The target was the bacterial large ribosomal subunit protein uL23: MSGFSQERLMQVLLAPQISEKATYVADKNEQVVFKVASTATKPEVKAAVELLFKVEVKSVQIANVKGKVKRFGKMTGRRKDWKKAFVCLKPGQEINFAAGE

The starting binder was a nanobody (VHH): EVQLVESGGGVVQPGGSLRLSCAASGFTISKNLMYWYRQAAGIERELIASINNRGATYYVDSVKGRFTISRDNSENTMYLQMNSLRAEDTGLYYCARLVVLPTYDDGGFGELKLYWGQGTLVTVSS

Residues are numbered sequentially along each chain, without an antibody scheme. Every structure and every effect on binding here was computed, and none was tested experimentally.

The site spanned strands, helices and the target's C-terminal tail. The binder's long CDR3 ran along target L14 to I18, pairing backbone with backbone, and laid F109, L112 and V100 around target P16. Binder V100 also hydrogen-bonded to the tail at target A98 and G100. The framework and CDR1 covered a helical patch made of target M10, L51, L52 and F53, while CDR2 reached target K54 and E94.

With F109E applied to the starting binder, binding was predicted to weaken. The phenylalanine had rested against target A15, P16, Q17, V33, F34, K35 and W82, and the mutant could not be placed with confidence. A carboxylate is probably a poor substitute for a ring on that largely nonpolar surface.

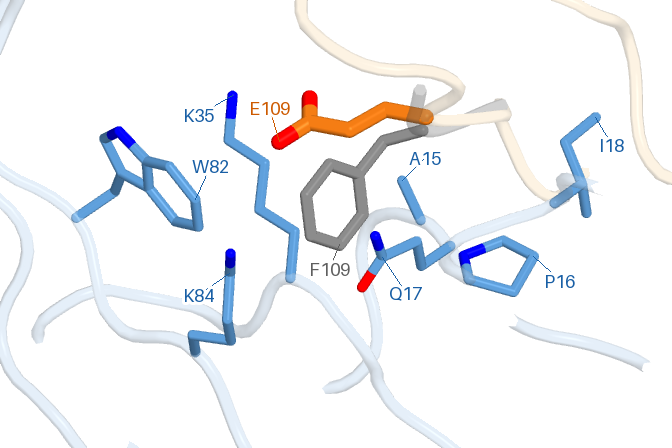
F109E near target P16, K35 and W82, with the old side chain gray, the new one orange and target residues blue. Only one of the repeated predictions is pictured each time, with dashes for its possible hydrogen bonds; the description keeps to bonds found in a majority of the models.

Given G110K, the expected binding was about the same, so the starting design stayed. The lysine kept the backbone hydrogen bond to target P16 and added packing on target I18. Elsewhere, binder L114 gained contact with target M10 while binder V100 lost its backbone bond to target A98, changes that may have offset one another.

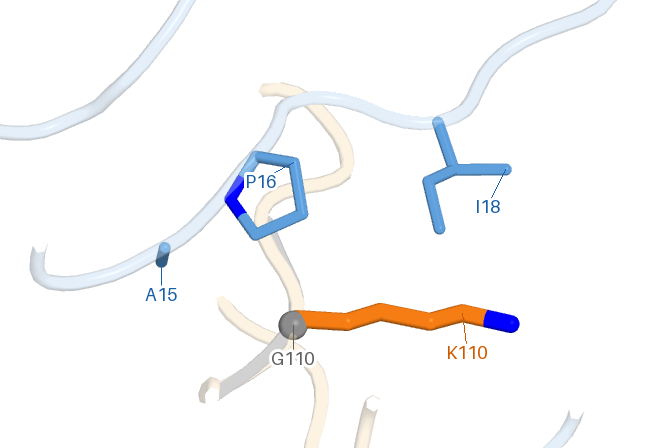
G110K beside target A15, P16 and I18.

The K31M mutant was predicted to bind much like the starting design and was not kept. Both side chains at this CDR1 position only grazed target A98. Farther away, target M10 exchanged a contact with binder Y37 for one with binder L114.

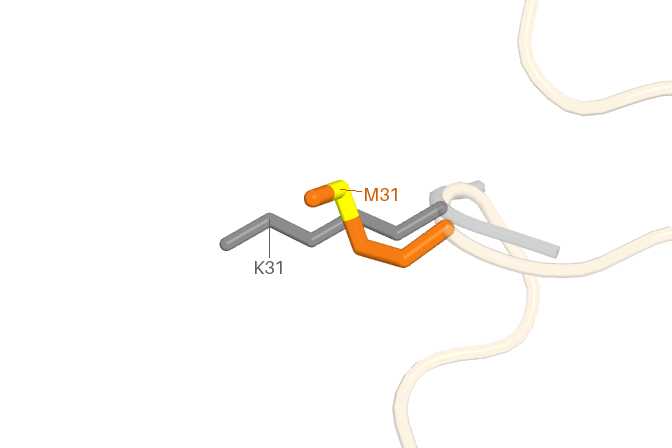
K31M, with no target residue near enough to draw.

When L112V was made in CDR3, the modelled hold on the target weakened. Leucine had packed against target L13, P16 and F97, with its backbone bonded to target L14. The mutant gave no reliable binding arrangement, so I can only infer that the shorter, beta-branched valine fitted this hydrophobic patch less well.

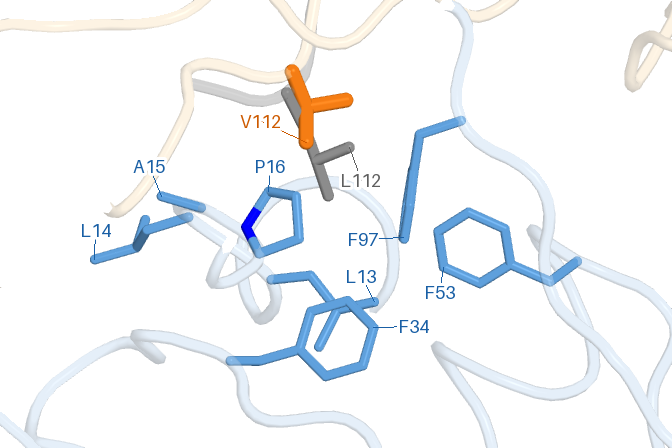
L112V among target L13, L14, P16 and F97.

For G107T, also in CDR3, the model expected essentially unaltered binding, and glycine stayed. Its backbone had hydrogen-bonded to target Q17, whereas threonine made no consistent contact. That bond apparently contributed little.

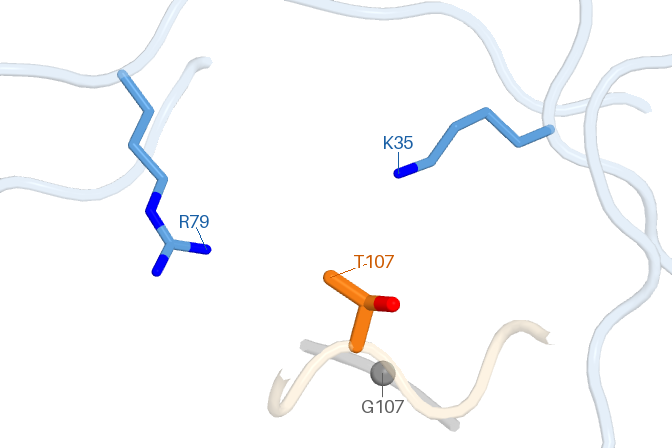
G107T with target K35 and R79.

The E111P mutant was predicted to bind far more tightly and became the best design so far. Proline, like the glutamate, only brushed target L14 and A15, so its own contacts did not explain the gain. Elsewhere in CDR3, V99 picked up target A99 and Y104 picked up target I18, while framework Y37 lost target M10. Proline restricts the backbone, and sitting between binder G110 and L112, both bonded to the target's main chain, it may have held the loop in its bound shape.

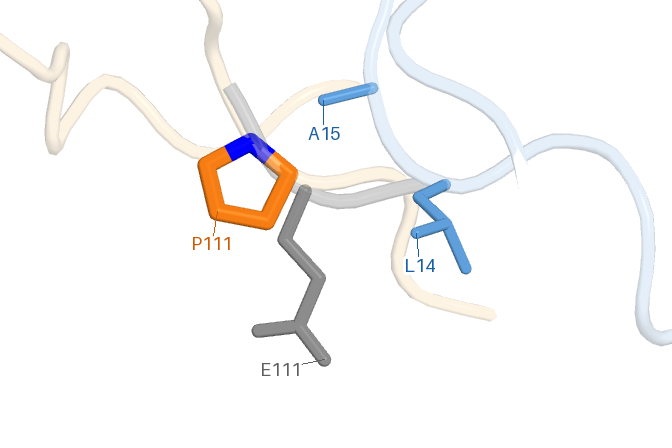
E111P beside target L14 and A15.

When N53S was added to the E111P design, predicted binding persisted about unchanged, and the mutation was dropped. This CDR2 asparagine had only skimmed target N96, and serine found no steady partner, so there was probably little to lose.

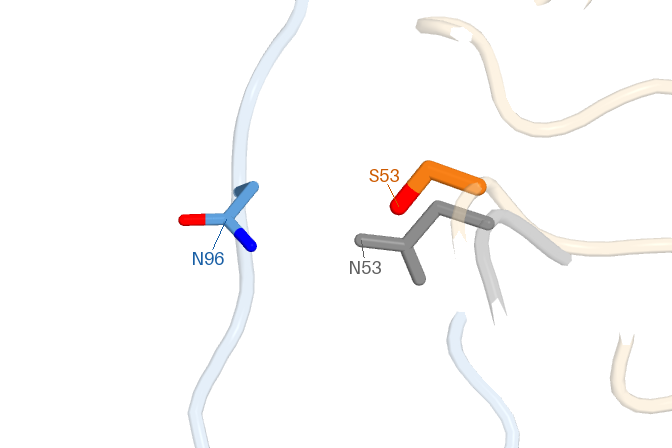
N53S near target N96.

Given L112I, the expected binding was diminished. Isoleucine preserved the backbone bond to target L14 and the packing on target L13 and P16, but no longer packed against target L14 or F97. Binder V99 also came away from target A98, A99 and G100. Since isoleucine and leucine are the same size, shape seemed to matter here, with beta-branching a plausible fault shared with valine.

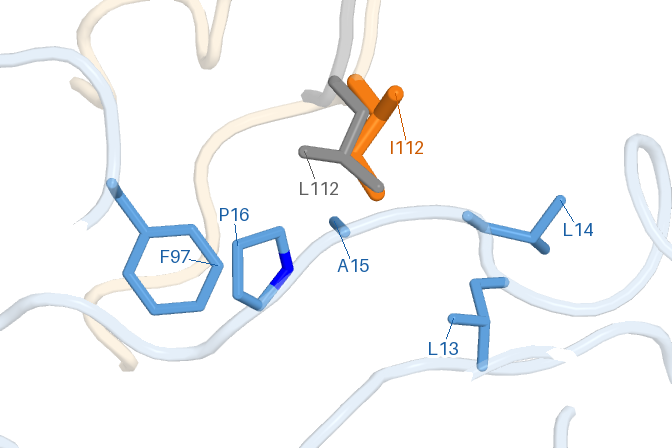
L112I among target L13, L14, P16 and F97.

The V100I mutant bound more loosely in the prediction than the best design so far. Its side chain still met target P16, I18 and F97, but the backbone bonds to target A98 and G100 disappeared, as did binder V99's packing on that tail. The extra carbon may have displaced the two backbones enough to spoil their pairing.

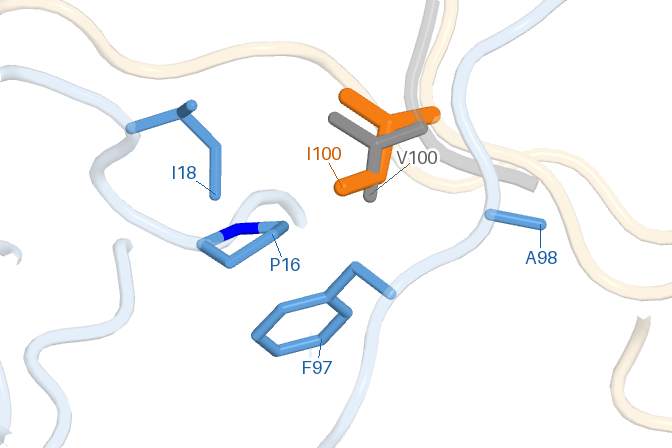
V100I with target P16, I18, F97 and A98.

With L33N applied in CDR1, binding was predicted to strengthen, and L33N+E111P became the best design so far. Leucine had leaned on target F53, while asparagine made only glancing contact with target F53 and N96. However, binder N52 in CDR2 gained hydrogen bonds to the backbone of target F53 and K54. A smaller, polar residue perhaps let the neighboring loop settle against the target.

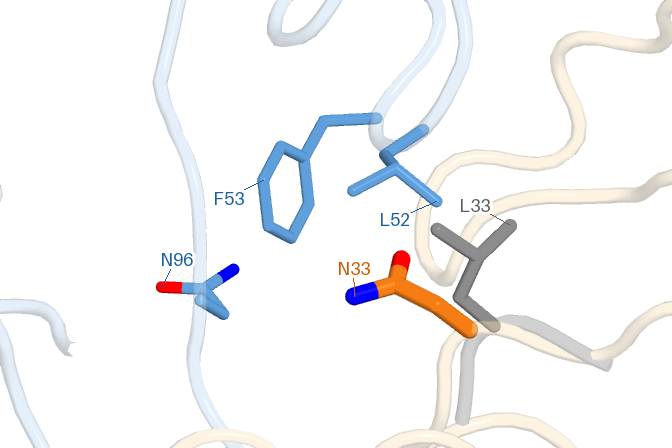
L33N near target L52, F53 and N96.

For K31R on this new background, the model expected much the same binding, and lysine stayed. Arginine kept the charge but lost even the faint contact with target A98. As with methionine, the position seemed too peripheral to matter.

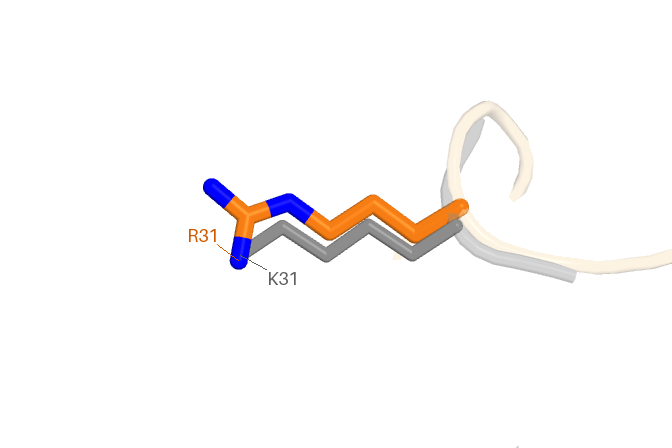
K31R, with no target residue within drawing distance.

The V100A mutant was predicted to hold the target more loosely. Alanine still touched target P16 and F97, but lost target I18 and the backbone bonds to target A98 and G100. Both a larger and a smaller side chain had now broken that pairing, suggesting that valine's size helped position the main chain.

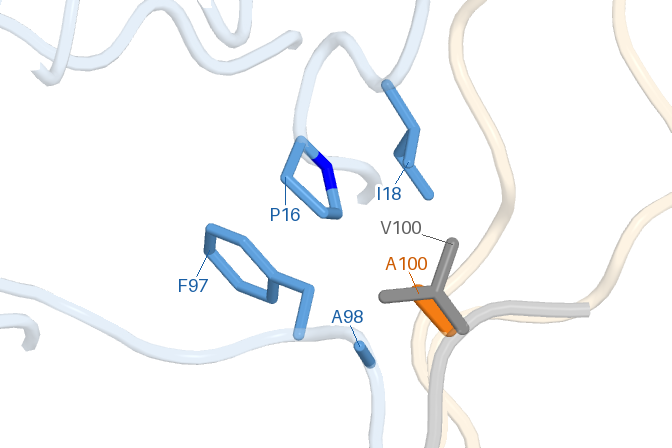
V100A with target P16, I18, F97 and A98.

When P102L was introduced in CDR3, computed binding weakened. Proline had lightly touched target G100 and E101, and leucine did the same while also grazing target A99. The contacts offered no clear explanation, though the loop may have missed proline's rigidity.

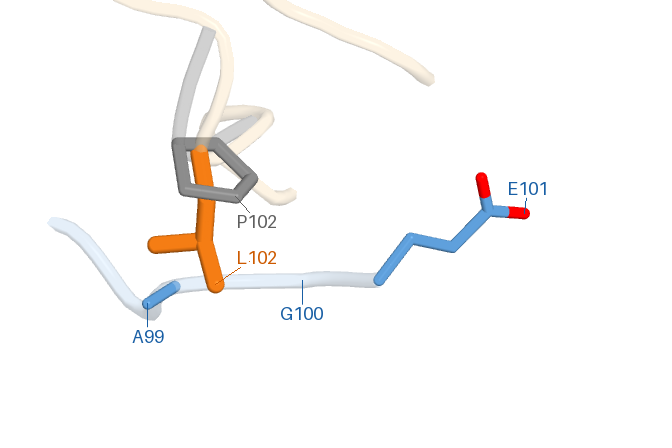
P102L beside target A99, G100 and E101.

Given N53S again, now on L33N+E111P, the expected binding was largely unaltered. Here asparagine packed against target N96, and serine replaced that with a hydrogen bond. Binder E44 and L98 gained packing on target E7 and L52 respectively, without evident benefit, and the mutation was not kept.

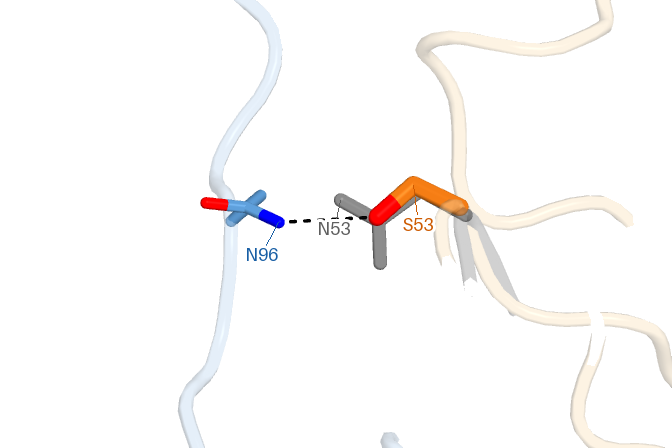
N53S beside target N96.

The L112K mutant was predicted to bind far more loosely. Leucine had been nestled against target L13, L14, P16 and F97, and with lysine no trustworthy complex emerged. Burying a charge among those nonpolar residues would probably cost more than the imperfect shapes of valine or isoleucine.

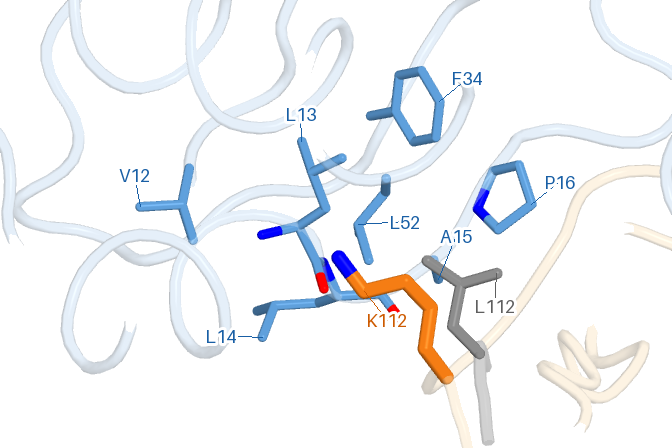
L112K laid onto the earlier design's pose, near target L13, L14, P16 and F34.

With N52Q applied in CDR2, modelled binding stayed about level, and asparagine was retained. The longer glutamine gave up the hydrogen bonds to the backbone of target F53 and K54, bonding instead to that of target L52 and packing on target F53. Binder E44 also gained contact with target E7. It looked like an even trade.

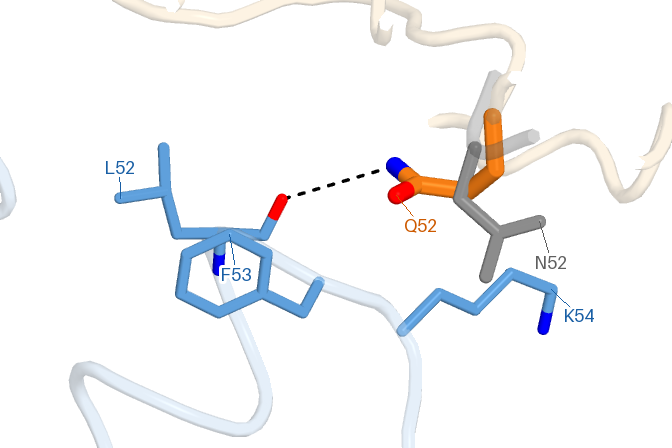
N52Q with target L52, F53 and K54.

Given L114W near the end of CDR3, the model expected improved binding, and the mutation was carried forward. Leucine had scarcely reached target M10, whereas tryptophan lay against both target M10 and L52. In the framework, E44 gained a hydrogen bond to target S5 and packing on target E7, and R45 formed a salt bridge with that same glutamate. Binder N52 lost its bonds to target F53 and K54, and binder Y58 lost target L51. Fuller coverage of the helical patch by the broad indole, with the new framework contacts, presumably outweighed those losses.

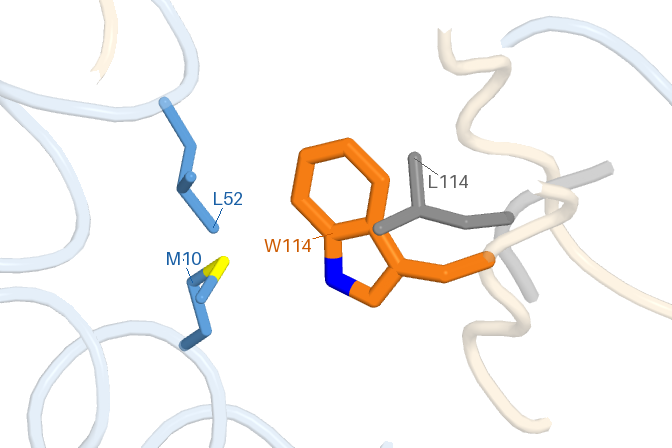
L114W beside target M10 and L52.

The best design overall, predicted to bind far better than the start and with a confidently modelled interface, was L33N+E111P+L114W: EVQLVESGGGVVQPGGSLRLSCAASGFTISKNNMYWYRQAAGIERELIASINNRGATYYVDSVKGRFTISRDNSENTMYLQMNSLRAEDTGLYYCARLVVLPTYDDGGFGPLKWYWGQGTLVTVSS

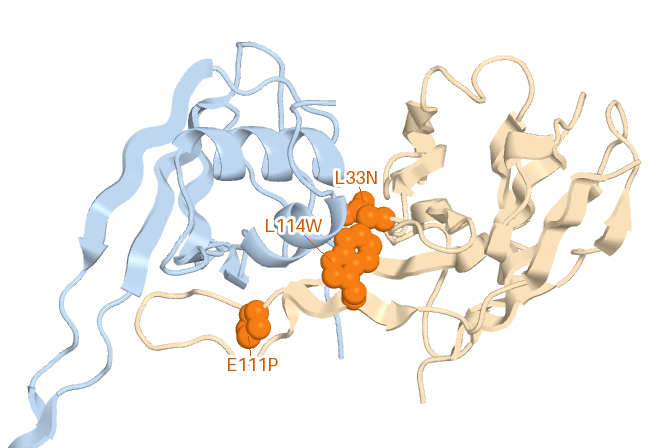
The whole final complex, with the target pale blue, the binder pale orange and the side chains changed by L33N+E111P+L114W as orange spheres.

For this target, the predictions favored a CDR3 whose backbone paired with target L14, P16, I18 and the tail, supported by closely fitting hydrophobic side chains. On the binder, that meant phenylalanine at 109 against the surface around target W82, leucine at 112 against target L13 and P16, and valine at 100 against target I18 and F97. They also favored prolines at binder 102 and 111, probably for loop shape, a small polar asparagine at 33, and a large aromatic at 114 to cover target M10 and L52. Binder positions 31, 52, 53, 107 and 110 tolerated the substitutions tried but gained nothing clear. The changes to avoid, by these predictions, were a charge at 109 or 112, beta-branching at 112, a larger or smaller residue at 100, and replacing the proline at 102 with leucine.